# A minibinder against a Dipodascaceae rhodanese domain

The target is a rhodanese domain-containing protein from the yeast family Dipodascaceae, and the sequence here may be just one domain of it. The site is a helix with both hydrophobic and charged side chains, together with its neighbouring loops.

Target sequence: MASPEIVNWIQSTPEPSVKPSEKDYLEPSAVAELIRRSPKDIAIIDLRKNDFVGGKIKGAFNIPAQSIYHSVDDLYDLFDKAEKKEIIVHCVSSRDRATRTWGWLTDYKNSKGSGPEIFILKGGFNAFKAADGTNDLIDN

Starting binder, 64 residues: MKKWIREALKIFFSYLGISEKYLKEFSEEKLKSIFKVIFQKEFKKFSDEEKFKKFLKELKKKYK

Computed backbone of the complex, before any changes:
Amino acid sequence: MASPEIVNWIQSTPEPSVKPSEKDYLEPSAVAELIRRSPKDIAIIDLRKNDFVGGKIKGAFNIPAQSIYHSVDDLYDLFDKAEKKEIIVHCVSSRDRATRTWGWLTDYKNSKGSGPEIFILKGGFNAFKAADGTNDLIDN
Amino acid sequence: MKKWIREALKIFFSYLGISEKYLKEFSEEKLKSIFKVIFQKEFKKFSDEEKFKKFLKELKKKYK
Repeated sequence: MASPEIVNWIQSTPEPSVKPSEKDYLEPSAVAELIRRSPKDIAIIDLRKNDFVGGKIKGAFNIPAQSIYHSVDDLYDLFDKAEKKEIIVHCVSSRDRATRTWGWLTDYKNSKGSGPEIFILKGGFNAFKAADGTNDLIDN
Repeated sequence: MKKWIREALKIFFSYLGISEKYLKEFSEEKLKSIFKVIFQKEFKKFSDEEKFKKFLKELKKKYK
């Protein structure tokens, strides 16, 4: 069950027009590979706020979902200008915050016609931290 | 836009590999929006010049 804060945020922000399908998720191992081989090609957005504990993925930008709605278009344009190929969003489990943010970013990309691809880290920070071989990619 | 906000964004843009000249391609509203969400915890801490200088010094270390 989502926290009261997350429920209020869902109710107070517009529903995105698109929902992710299986192809929009990246496994922890795929994200780890991108960090190791092509860190400059990706932007990782960590959407955690009060649950931003236990470390963070190396290079991720912590931008709480509760703050991001009004700036999603501007962030997309920033990372597009930075020549990022992929934007990867996640929260603690990548269920509510990540899927809504993915939808807003994707709606904006569709309105522009081109730019970075948007993905969700499957299973969120918890899955990434638990995956084999990721310990050196977590900053404490 | 306050001078130290612009200086912080220059450091952040350099970290992202964005040429400093592209700061002019973003409107002031867009730049403030980006600053607010990227540096949200720092946004309301500063009331004097010494704290701004300390923030910028730490930012250069973080986004090296």

All structures and effects on binding described here come from computation, and none has been measured.

At the start, F12, Y15 and L16 of the binder's first helix gather around target F61. Binder F13 rests on target L78, and L16 also reaches the target's L78 and F79. Binder I18, Y22, E25 and F26 surround target K81. From helix 3, K30 pairs with target D74 and D77, while S33, I34, V37 and I38 cover the target's I63, S71, D74, L75 and L78 between them. Every mutation is in the binder, and each mutant is built on the best design so far, which I call the template.

## Helix 3 and the aromatic contacts

V37Y is predicted to bind worse than the starting design. The valine in helix 3 sits against target I63, S71 and L75, and with tyrosine there the binder cannot be placed reliably. A phenol ring probably needs more room than this spot offers.

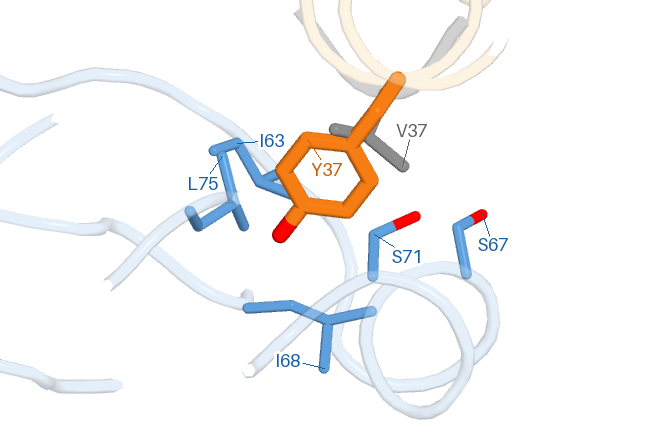
V37Y laid onto the earlier design's pose near target I63, S71 and L75, with the old side chain gray, the new one orange and target residues blue. The close-ups each come from a single predicted structure, whose polar contacts are dashed; some don't hold up in repeat predictions, and the text doesn't count them.

I34E/Q40L is expected to be a much weaker binder. In the template, I34 lies against target D74 and L78, and Q40 grazes target P64 and S67 from a loop. The mutant has no dependable binding mode. A carboxylate between an aspartate and a leucine looks unfavourable, though I cannot separate the two mutations.

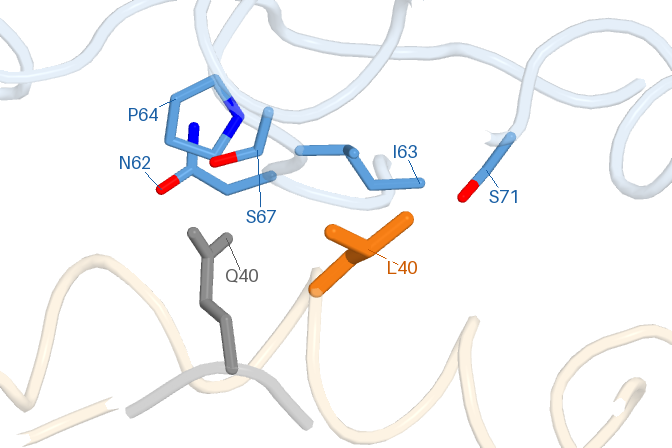
Q40L beside target N62, P64 and S67.

K30R/I34V leaves predicted binding about the same, so the template stays. Arginine keeps the salt bridges to target D74 and D77 and adds a hydrogen bond to the backbone of target D73. Valine, one carbon smaller than isoleucine, still meets target D74 but no longer reaches L78. A gain and a loss may be cancelling.

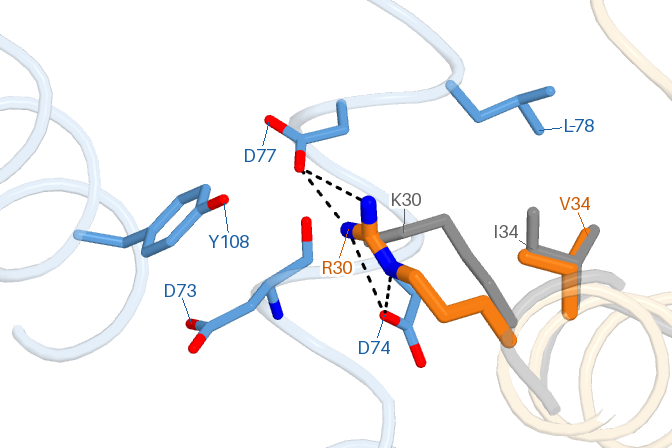
K30R/I34V with target D73, D74, D77 and L78.

Y15F/F26Y underperforms in silico. Without its hydroxyl, residue 15 loses steady contact with target F61. Residue 26, gaining a hydroxyl, stays on target L78 but leaves K81. The binder also loses K30's salt bridge to target D77 and S33's hydrogen bond to target D74, so even conservative swaps can be felt elsewhere in the interface.

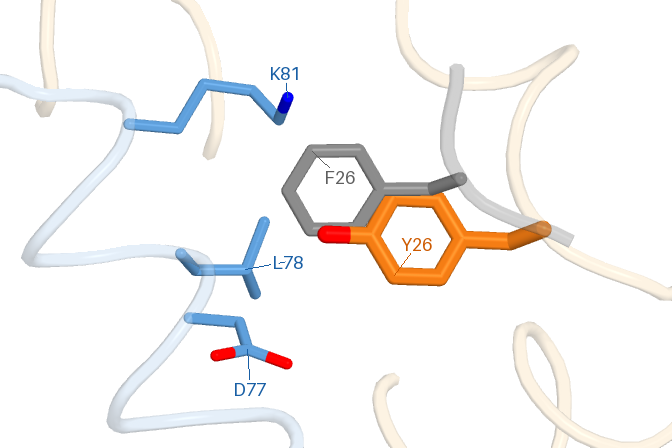
F26Y next to target D77, L78 and K81.

For F12Y/Y63H, predicted binding is weaker. Both original rings meet target F61, F12 squarely and Y63 only lightly, and the mutant's placement is uncertain. Added polarity around that phenylalanine may be the trouble, and either mutation could be responsible.

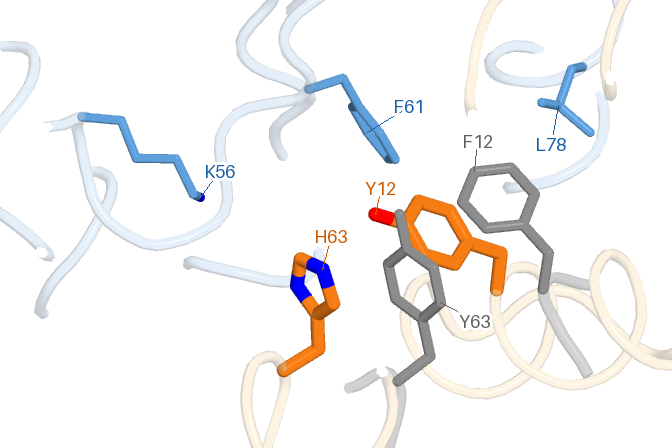
F12Y/Y63H with target K56, F61 and L78.

V37F/Q40T is predicted to diminish binding sharply. No trustworthy arrangement replaces the valine's fit against target I63, S71 and L75 or the glutamine's light touch on target P64 and S67. As with tyrosine, I suspect a ring crowds position 37, although the threonine may add to the cost.

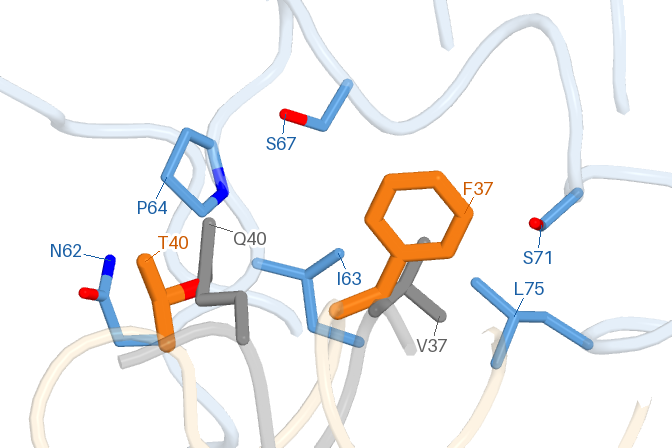
V37F/Q40T among target I63, P64, S67, S71 and L75.

## Along the target helix, from D74 to A82

K30R alone is predicted to bind better, and it becomes the template. Like lysine, arginine bridges target D74 and D77, but it also lies against D77 and hydrogen-bonds to the backbone of target D73. Its broad guanidinium group can serve several acceptors at once, which plausibly suits this acidic patch. The result also implies that I34V offset the benefit in the earlier pair.

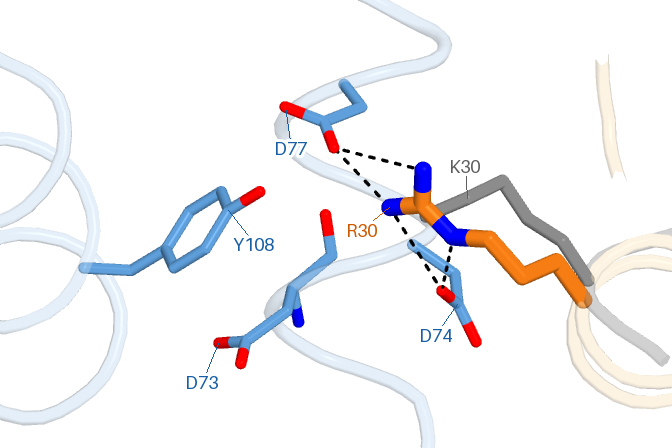
K30R facing target D73, D74 and D77.

R6Y/I34F underperforms the new template by a wide margin in silico. Position 6 has no stable target contact with either side chain. F34 meets target D74 and L78 as isoleucine does, and binder Y63 gains contact with target F61. However, R30 loses its hydrogen bond to target D73 and its packing against D74, and F26 leaves target D77. The larger ring may be displacing its neighbours, though R6Y could also matter.

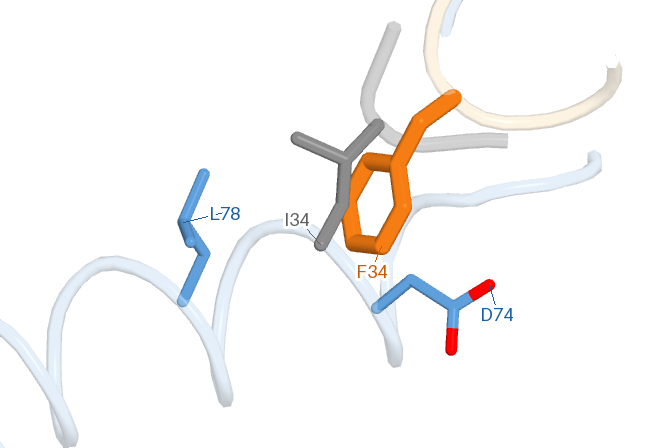
I34F against target D74 and L78.

With F13Q, predicted binding is much weaker. The phenylalanine covers target L78, whereas the glutamine mutant finds no convincing position on the target. A polar amide is presumably a poor replacement for a ring lying on a leucine.

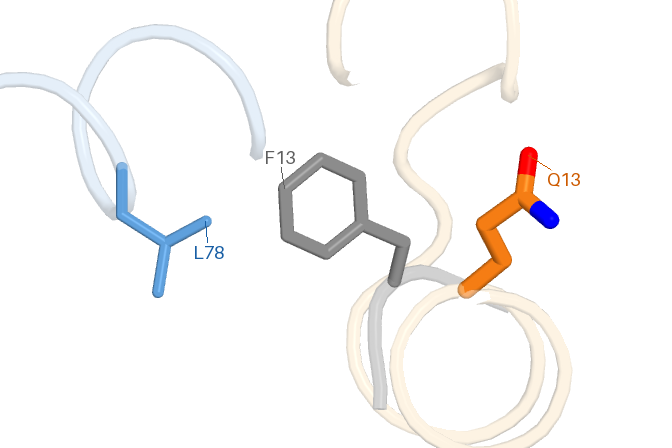
F13Q beside target L78.

I18V/S33L is predicted to boost binding, and both mutations are carried forward. Valine keeps the isoleucine's contacts with target L78, K81 and A82. Leucine gives up the serine's hydrogen bonds to target S71 and D74 and only brushes S71. Elsewhere, binder Y22 reaches target L78, F26 moves from target D77 to D74, and Q40 gains a hydrogen bond to the backbone of target N62. R30 loses its bond to target D73 and its packing on D74. The benefit may lie in this overall resettling, and neither mutation can be credited alone.

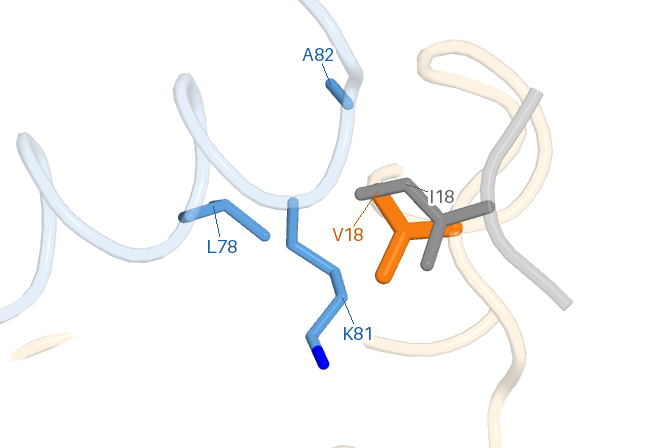
I18V with target L78, K81 and A82.

## The binder's Q40 loop and first helix

Q40P/K41E is predicted to bind far worse. In this template, Q40 hydrogen-bonds to target N62, including its backbone, and leans on target P64. Proline has no hydrogen-bond donor and makes no lasting contact here. Position 41 has no steady partner before or after, although reversing its charge could act indirectly.

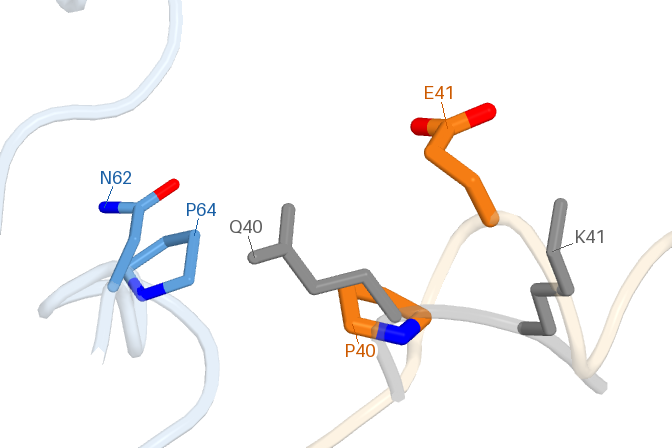
Q40P/K41E near target N62 and P64.

S14D is expected to be a far weaker binder. Neither serine nor aspartate at this helix 1 position holds a contact with the target, so direct interactions do not explain it. Binder V18 and Y22 come off target L78, F26 shifts from target D74 to D77 and L78, and R30 settles against target D74. Aspartate is a poor helix former and might disturb how helix 1 sits, but that is conjecture.

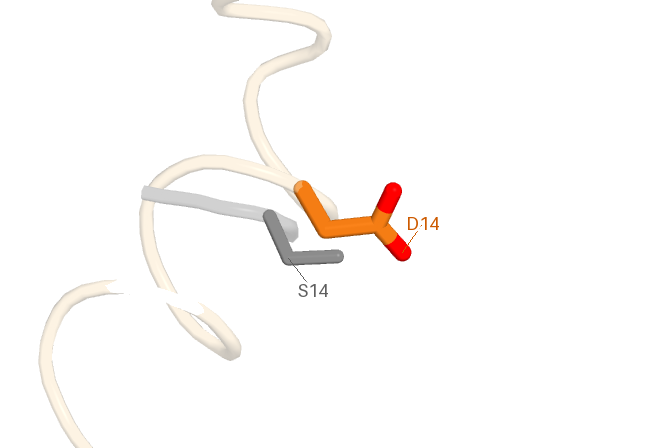
S14D, with no target residue close enough to be drawn.

F13M is predicted to diminish binding greatly. The template's ring rests on target L78, and with methionine the complex is no longer well defined. Since a hydrophobic replacement fails as glutamine does, the position seems to need the size or flat, rigid shape of phenylalanine.

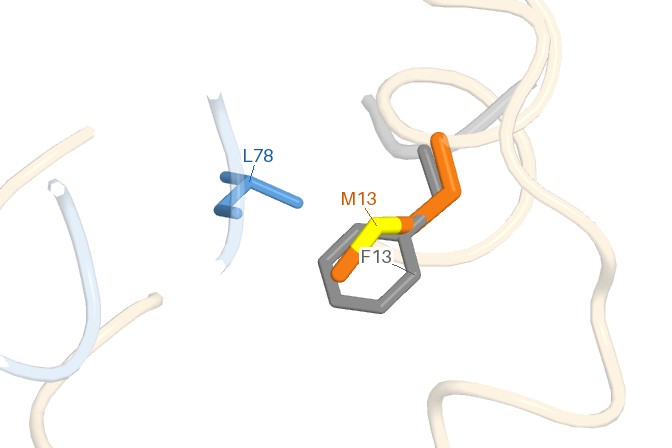
F13M beside target L78.

I34L/Q40P performs about as well as the template in silico and is not adopted. Residue 34 trades target D74 for L75, a more natural partner for an aliphatic side chain, and binder V37 picks up target I68. Proline keeps contact with target P64 but forfeits the hydrogen bonds to N62.

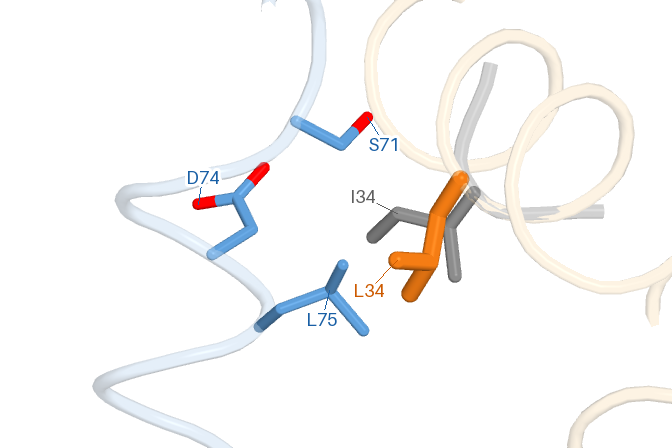
I34L among target S71, D74 and L75.

For Q40P alone, predicted binding is much weaker. The amide that bonds to target N62 is gone, and the binder cannot be positioned with any certainty. This suggests that the glutamine anchors this end of the interface and that I34L compensates in the preceding mutant. Whether I34L would help by itself is untested.

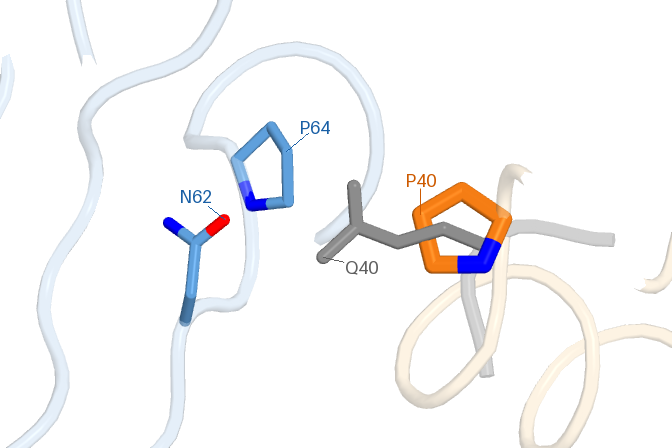
Q40P next to target N62 and P64.

F12W is predicted to bind much worse. Phenylalanine spans target F61 and L78, while tryptophan keeps F61 and exchanges L78 for F79. Binder V18 also loses target L78, though F26 gains it. The indole may be too bulky to preserve the packing around that leucine.

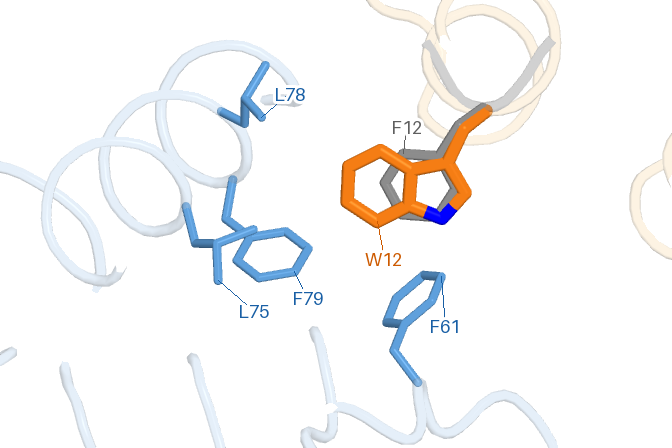
F12W with target F61, L75, L78 and F79.

F13V/V18L underperforms heavily in silico. Both template residues touch target L78, with V18 also meeting target K81 and A82, and the mutant yields no reliable complex. Loss of the ring at 13 would fit the glutamine and methionine results, so the pair says little about leucine at 18.

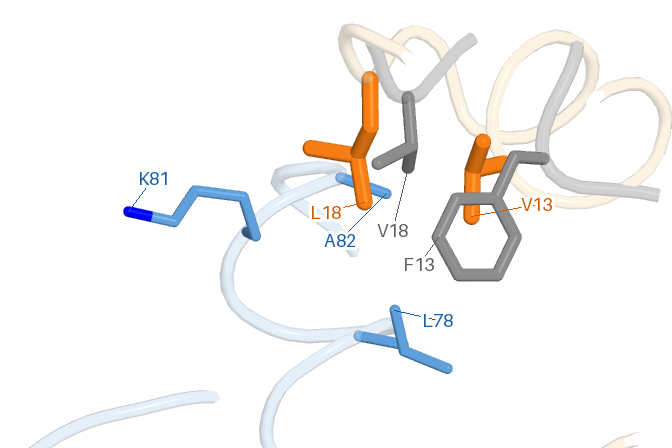
F13V/V18L near target L78, K81 and A82.

## The target loop around S67 and S71

F26Y/V37I is expected to be a much weaker binder. F26 rests on target D74, whereas tyrosine only skims target D74 and K81. Isoleucine keeps the valine's contacts with target S67 and S71. Meanwhile Y22 loses target L78, I38 loses target L75, and Q40 loses a hydrogen bond to target N62. Extra bulk at 37 may wedge the surfaces apart, but F26Y also appears in an earlier losing pair, so either could be at fault.

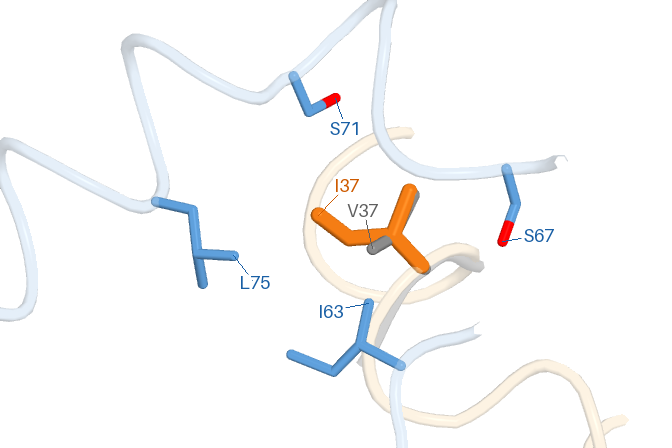
V37I among target I63, S67, S71 and L75.

M1N/V37A outperforms the template in silico and replaces it. Residue 1 makes no persistent target contact in either form. Where valine presses on target S67 and S71, alanine only grazes them, along with target N62, I63 and P64. Binder L33 now lies against target H70, and both L33 and I34 gain backbone hydrogen bonds to target S71. My reading is that a small side chain lets helix 3 settle closer, consistent with the three larger residues tried here, although a contribution from M1N cannot be excluded.

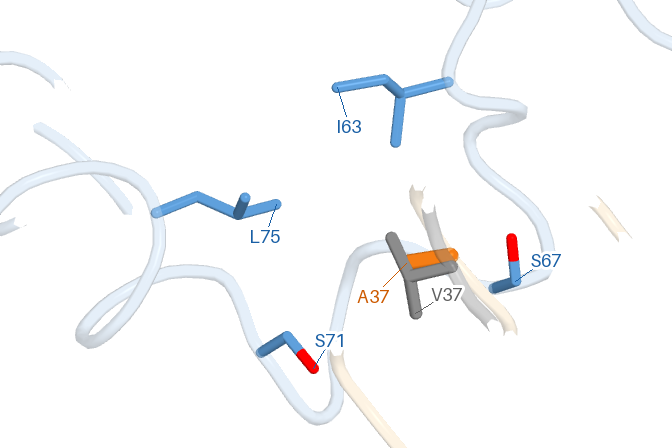
V37A among target I63, S67, S71 and L75.

## The interface as a whole

The best design overall is M1N/I18V/K30R/S33L/V37A. It is predicted to bind far better than the starting design, and its interface is modelled with confidence.

Final sequence: NKKWIREALKIFFSYLGVSEKYLKEFSEERLKLIFKAIFQKEFKKFSDEEKFKKFLKELKKKYK

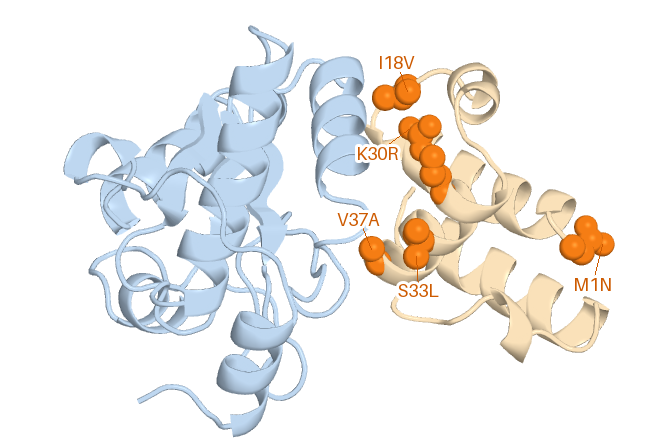
The whole final complex, with the target pale blue, the binder pale orange and the side chains that differ from the start as orange spheres.

The predictions favour a hydrophobic cover over target F61, L78 and F79, supplied by binder F12, F13, Y15, L16, V18, Y22 and Y63. Phenylalanine is preferred over everything tried at 12 and 13. At target D74, they favour arginine at binder position 30 for the salt bridge, with F26 alongside. At target N62, they favour the hydrogen-bonding glutamine at binder position 40.

Along helix 3, where the evidence comes mostly from paired mutations, the preference is for isoleucine or perhaps leucine at 34 and a small side chain at 37. Leucine at 33 is favoured in combination with valine at 18. The changes to avoid, on these predictions, are added bulk at 12 or 37, loss of the ring at 13, aspartate at 14 and an uncompensated proline at 40. With less certainty, the same goes for tyrosine at 26 and an acidic or aromatic residue at 34.